User: The target is 7,8-dihydroneopterin aldolase from Hyphomicrobiales: MKGVIDIVGLVLFAKHGVLDEEARIGQRFILDIKLEADVTEAVKHDRLADTVDYGEVVAVTESIFRGKRFYLIEAAAAHVASGILAHFPAVTNVRVTVKKPSAPISAVFDYVATTVERRRDG

The starting minibinder is: NIYREMIAELEDIEIILKKALRAVAEKMSSGDEELKRLKHAVVILILLTGKAIYILEQKDFEERRRQ

Backbone model:
């Protein structure tokens, strides 16, 4: 049985970006994460140990997202996607969206964003 | 509450700063060092405003959780 787990609007502070100011000061990012996993045993036995614990996903995501600085939010998103697949064997697909609401660009917008999707066998 | 009031003001300021960044960029010519320094200052202010919003959002969440 395939289950979908969504983490929506996860706010993380990090220093991604091409500008020296971004590396020095940092900014907030907003992440949406969609996971696909086999939830057969979790549904059958109603045990936390049988599912992908979304609390652990949040902790791992924060560690990975903040553990290395990237120039491109695409690279940061891909790094998170790869790290989630590595840490949670039950996850078969992960989609990571990274939003950058404070991007220092000469325009008015709510945010700029990217979405990266990784399959375990692709 | 006070955190939400401050956040609202900073969100308005962030918009003003993005508009200021556009205005500076439109006036820049090659080799204009004063406008380059102003652009740099506006970028810093955008980022610091966003950081302040983040900090206040964390404080607001913590205070509401204790209630």

Where do they meet?

Expert: All structures and outcomes here are computed predictions, not measurements. The binder's first helix lies along the target loop from P101 to F109. Its second helix covers the target's helical E21, E22 and I25, and reaches strand residues V11, F13, Q27 and R28. Each round is compared with the working design, the best so far.

User: What does L47M+Y54E do?

Expert: It ranks far worse. Both positions are on the second helix, where L47 rests against target E21, E22, I25 and Q27, and Y54 covers target V11, F13 and R28. Glutamate probably replaces that aromatic ring poorly, but the new complex cannot be placed reliably, and either change could be responsible.

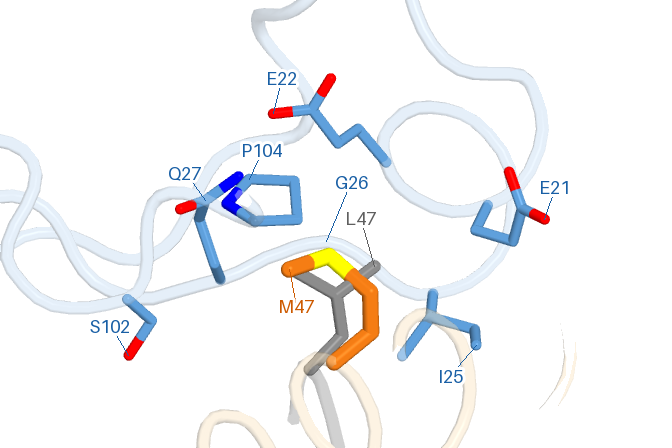
L47M is shown with the old side chain gray, the new one orange, and target residues including E22, I25 and Q27 blue. Here and below, any dashes link polar atoms that lie close in one sampled model; only those that persist from model to model count as bonds in the text.

User: And E14P+L47M?

Expert: Predicted affinity falls. On the first helix, E14 forms a salt bridge with target R28 and a hydrogen bond with target S102. Proline's side chain can make neither and tends to disrupt helices, although the variant's geometry is too uncertain to confirm that explanation.

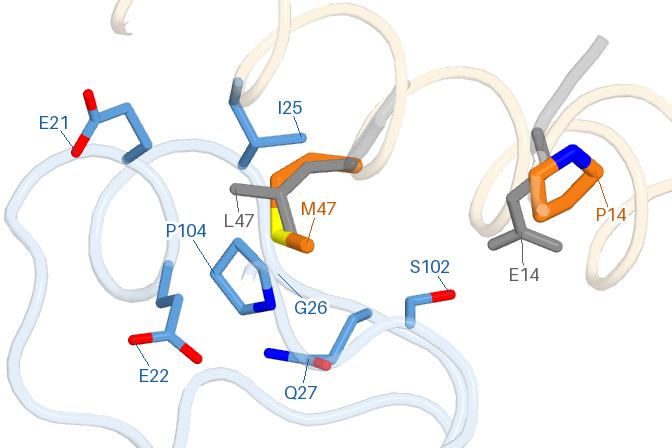
E14P+L47M is shown with target residues including E22, Q27 and S102.

User: What about L21V+I44F?

Expert: This pair ranks worse. Binder L21 lies against target P104, I105 and S106, while binder I44 meets target I25. Valine may be too short for the loop, or phenylalanine too bulky for its spot. There is no dependable structure to decide between them.

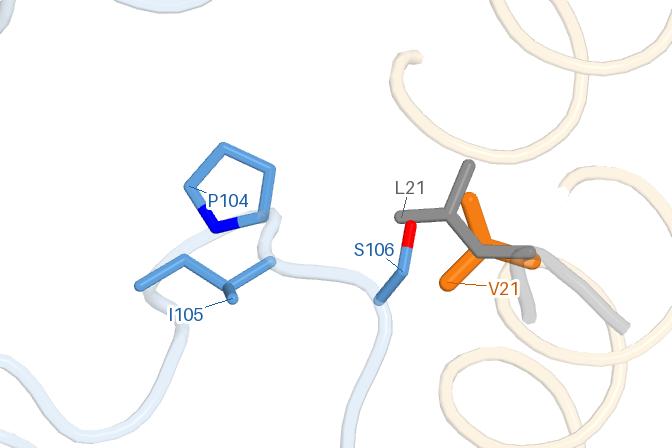
L21V appears beside target P104, I105 and S106.

User: How does K18M+V43W fare?

Expert: It is predicted to weaken binding. Binder K18 donates hydrogen bonds to the target backbone at P101 and F109, which methionine's side chain cannot do. Binder V43 fits against target E21 and P104, where tryptophan might be crowded. The new contacts remain uncertain.

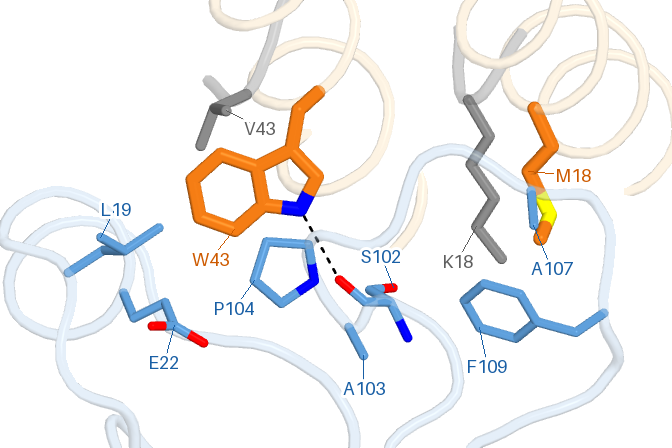
K18M+V43W is drawn with target residues including L19, P104 and F109.

User: What happens with L47M+K51H?

Expert: Predicted affinity drops sharply, and no trustworthy arrangement emerges. The long chain of binder K51 leans on target F13, a contact histidine may not reproduce. Every pair containing L47M has lost ground, which casts suspicion on methionine without isolating it.

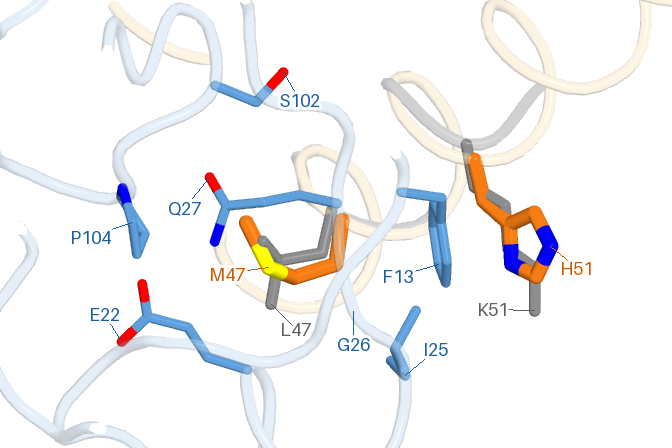
L47M+K51H is shown with target residues including F13, I25 and Q27.

User: And L21F+L47S?

Expert: That ranks far worse. Serine is probably too small and polar to fill the space binder L47 occupies beside target I25, while phenylalanine adds bulk facing the target loop. With the binder's placement unclear, both explanations are inferences.

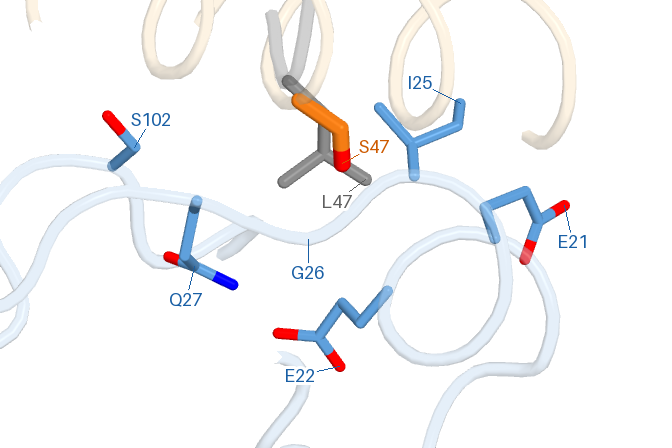
L47S appears among target residues including E21, E22, I25 and Q27.

User: What does V43I+I44S give?

Expert: It ranks better and becomes the working design. Binder I43 keeps valine's contacts with target E21 and P104 and also reaches target L19, plausibly through its extra carbon. Binder S44 only grazes target E21, R24 and I25, and binder K18 loses its hydrogen bond to target F109. The added nonpolar contact may outweigh those losses, but the credit belongs to the pair.

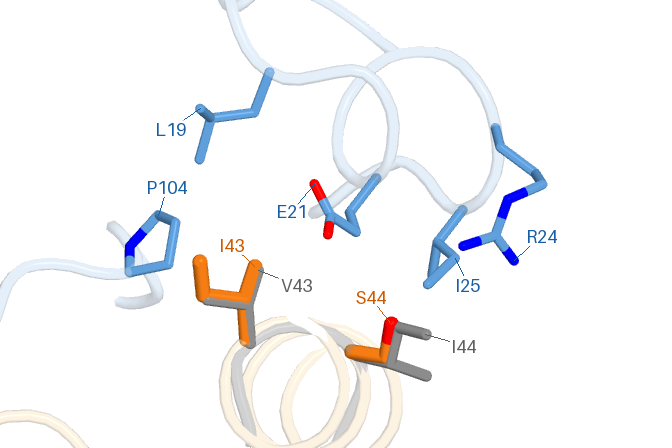
V43I+I44S is shown with target L19, E21, R24, I25 and P104.

User: How about Y54Q+E57D?

Expert: Binding is predicted to weaken greatly. Binder Q54 still meets target F13 and R28 but gives up tyrosine's contact with target V11. Binder E57 brushes target V11 and R28, whereas the shorter aspartate makes no lasting contact. As in the first round, this patch seems to prefer a broad ring.

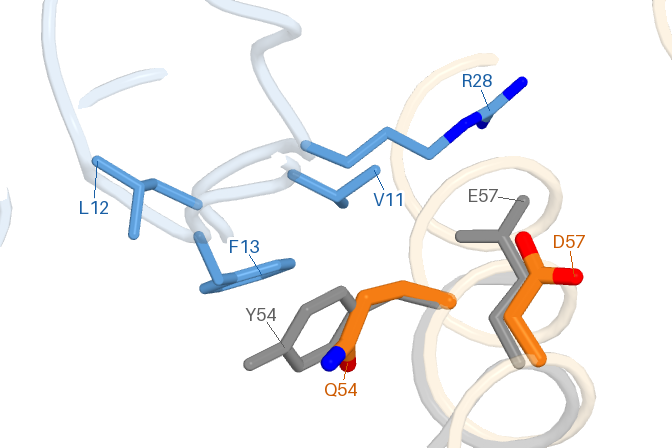
Y54Q+E57D is drawn beside target V11, L12, F13 and R28.

User: What comes of A25K+S44V?

Expert: The design ranks worse. Binder position 25 only skims target S106, as either alanine or lysine. Valine at 44 restores packing against target I25, so the contacts do not explain the decline.

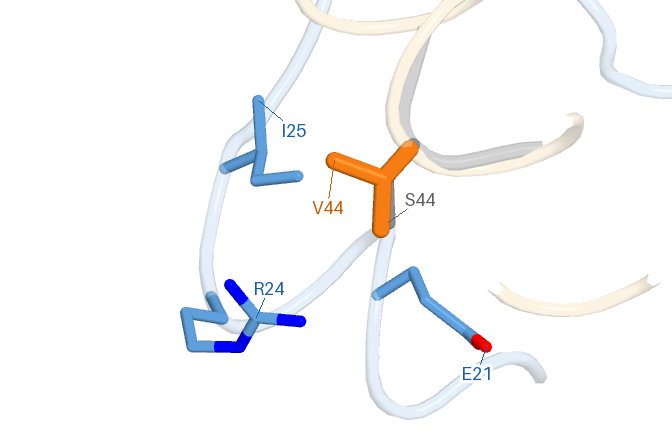
S44V appears with target E21, R24 and I25.

User: And K18R+L56N?

Expert: Predicted affinity rises, and both changes carry forward. Binder R18 keeps the hydrogen bond to target P101's backbone, adds others to the backbone of target A103 and I105, and lies against target A107 as well as F109. Arginine's broad guanidinium group suits a loop offering several carbonyls. Binder position 56 stays off the interface, so R18 is the likelier cause. The gain comes despite binder E14 losing its salt bridge to target R28 and binder L21 leaving target P104.

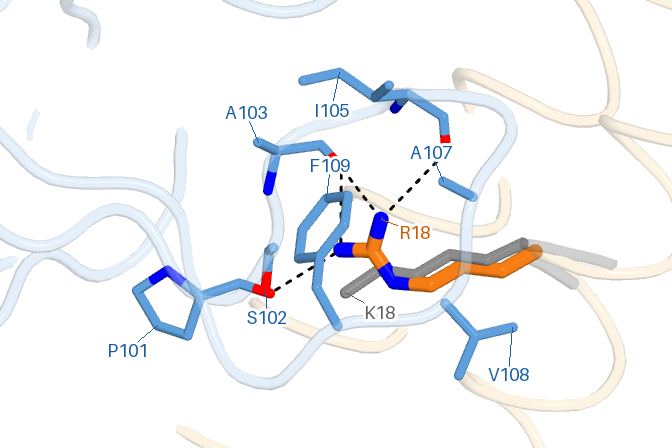
K18R is shown with target residues including P101, A103, I105, A107 and F109.

User: What is the effect of I46S+I53D?

Expert: It is predicted to weaken binding. Serine gives up binder I46's contact with target P104, while aspartate at 53 exchanges packing against target R28 for a salt bridge. Binder H40 and K51 gain contacts with target E21 and I25, respectively. However, hydrogen bonds disappear from binder E14 to target S102 and from binder R18 to target P101 and A103. The new charge pair apparently cannot repay a looser hold on the loop.

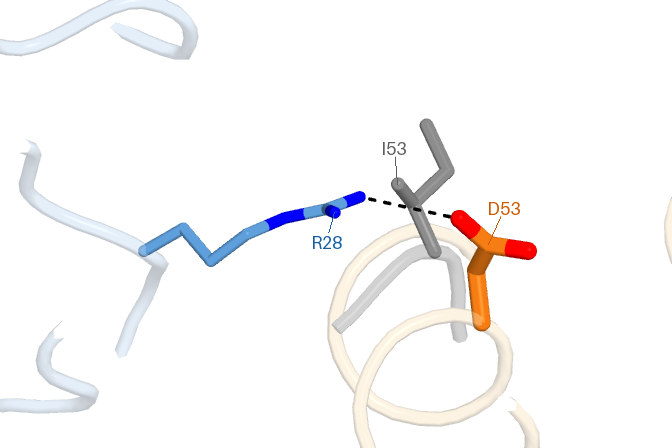
I53D is drawn next to target R28.

User: How does E14Y+L47Y do?

Expert: It ranks far worse. Binder Y14 hydrogen-bonds to the backbone of target P101 instead of to S102. Binder Y47 retains leucine's partners, adds target S102 and P104, and hydrogen-bonds to target E22. Meanwhile, binder L21 shifts from target S106 to P104, and binder I43 and I53 lose target L19 and R28, respectively. The larger rings may gain their contacts by displacing their neighbours.

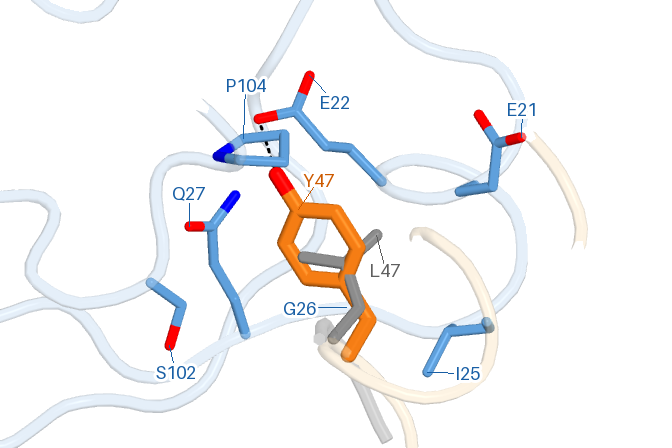
L47Y appears among target residues including E22, I25, S102 and P104.

User: What about E14Q+A25E?

Expert: This is predicted to strengthen binding, and the working design takes both changes. Binder Q14 keeps the hydrogen bond to target S102 and now nestles against it. With the earlier salt bridge already gone, a neutral amide may suit this spot better. Binder E25 reaches far enough to hydrogen-bond with target S106. Binder I15 also settles against target V108, and binder E57 against target R28. Either change could drive the gain.

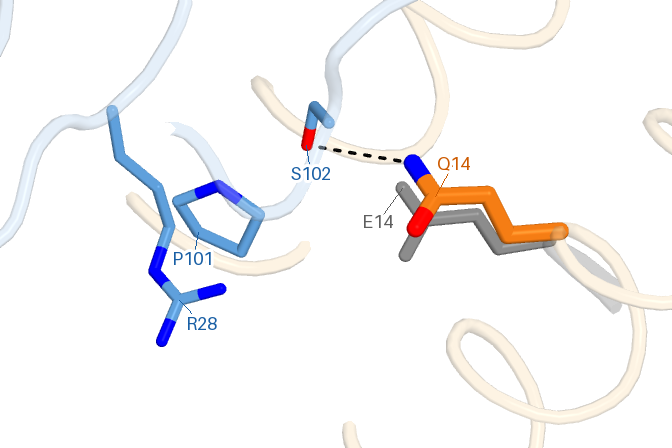
E14Q is shown with target R28, P101 and S102.

User: And K19Q+G50N?

Expert: Predicted affinity falls steeply. Binder G50 has only glancing contact with target R28 and S102. Asparagine presses against both and target Q27, hydrogen-bonding to S102 and the R28 backbone. Yet binder Q19 loses lysine's contact with target V108, binder I46 leaves target P104, and binder R22 loses a hydrogen bond to the backbone of target S106. Glycine may allow a closer approach, although K19Q could also be costly.

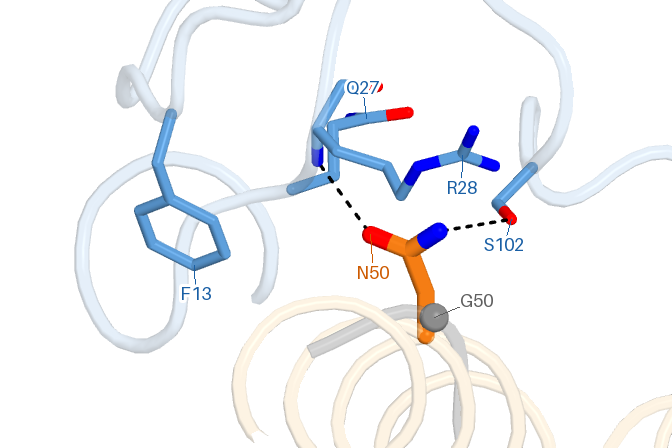
G50N is drawn with target F13, Q27, R28 and S102.

User: What does L35A+R37E do?

Expert: It ranks about the same, so the working design stays. Neither second-helix position consistently touches the target, before or after. The hydrogen bond from binder R22 to the target S106 backbone disappears here too, suggesting that it contributes little.

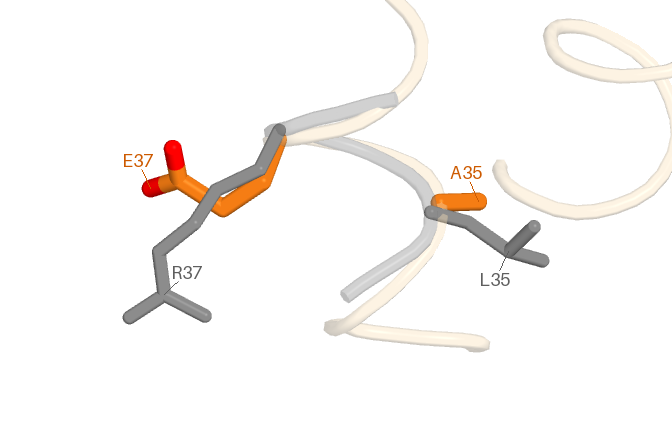
L35A+R37E is shown with no target residue near enough to draw.

User: How about N1S+R37E?

Expert: Predicted affinity is essentially unchanged, and neither change is kept. Binder position 1 lies in a terminal loop and, like 37, makes no stable contact with either side chain. Binder R22 again loses the same hydrogen bond at no evident cost.

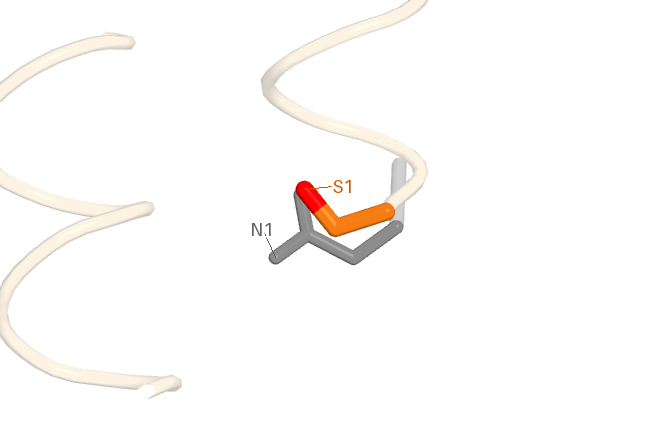
N1S is shown with no target residue within drawing range.

User: What happens with R18E+K51A?

Expert: It ranks far worse. Binder E18 retains only the contact with target A107. Glutamate cannot donate arginine's hydrogen bonds, and its negative charge probably suits the loop's carbonyls poorly. Binder Q14 also moves from target S102 to the backbone of target P101. Binder A51 still touches target F13, making R18E the stronger suspect, though it is not tested alone.

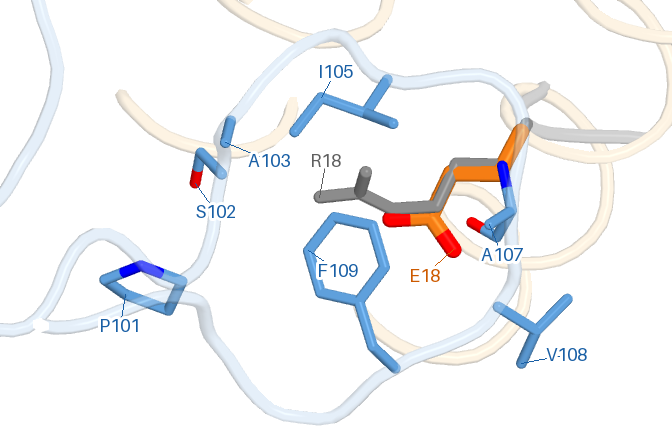
R18E appears with target residues including P101, A103, I105 and A107.

User: Which design ranks best overall?

Expert: The one carrying E14Q+K18R+A25E+V43I+I44S+L56N, which ranks far better than the start and has a confidently predicted interface: NIYREMIAELEDIQIILRKALRAVEEKMSSGDEELKRLKHAVISLILLTGKAIYINEQKDFEERRRQ

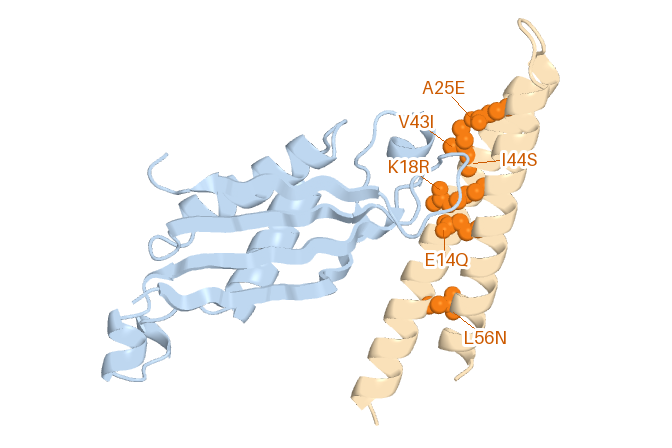
The whole complex shows the target in pale blue and the binder in pale orange, with side chains that differ from the start as orange spheres.

User: What does this target want from a binder?

Expert: On the binder's first helix, the predictions favor hydrogen bonding to the target loop: arginine at 18 for the backbone of target P101, A103 and I105, glutamine at 14 for target S102, and glutamate at 25 for target S106. Binder I15, K19, L21 and R22 supply the surrounding packing.

On the second helix, they favor nonpolar side chains of fitting size: isoleucine at 43 for target L19 and P104, isoleucine at 46 for target P104, leucine at 47 beside target I25, and tyrosine at 54 across target V11, F13 and R28. Binder K51 adds contact with target F13, while binder I53 and E57 meet target R28, the glutamate through a salt bridge. Small residues seem to suit 44 and 50.

Because the changes come in pairs, each preference is an inference. The predictions disfavor designs that remove the donor at 18, lose the ring at 54 or replace leucine at 47. They also caution against gaining contacts at 47, 50 or 53 at the expense of existing ones on the target loop.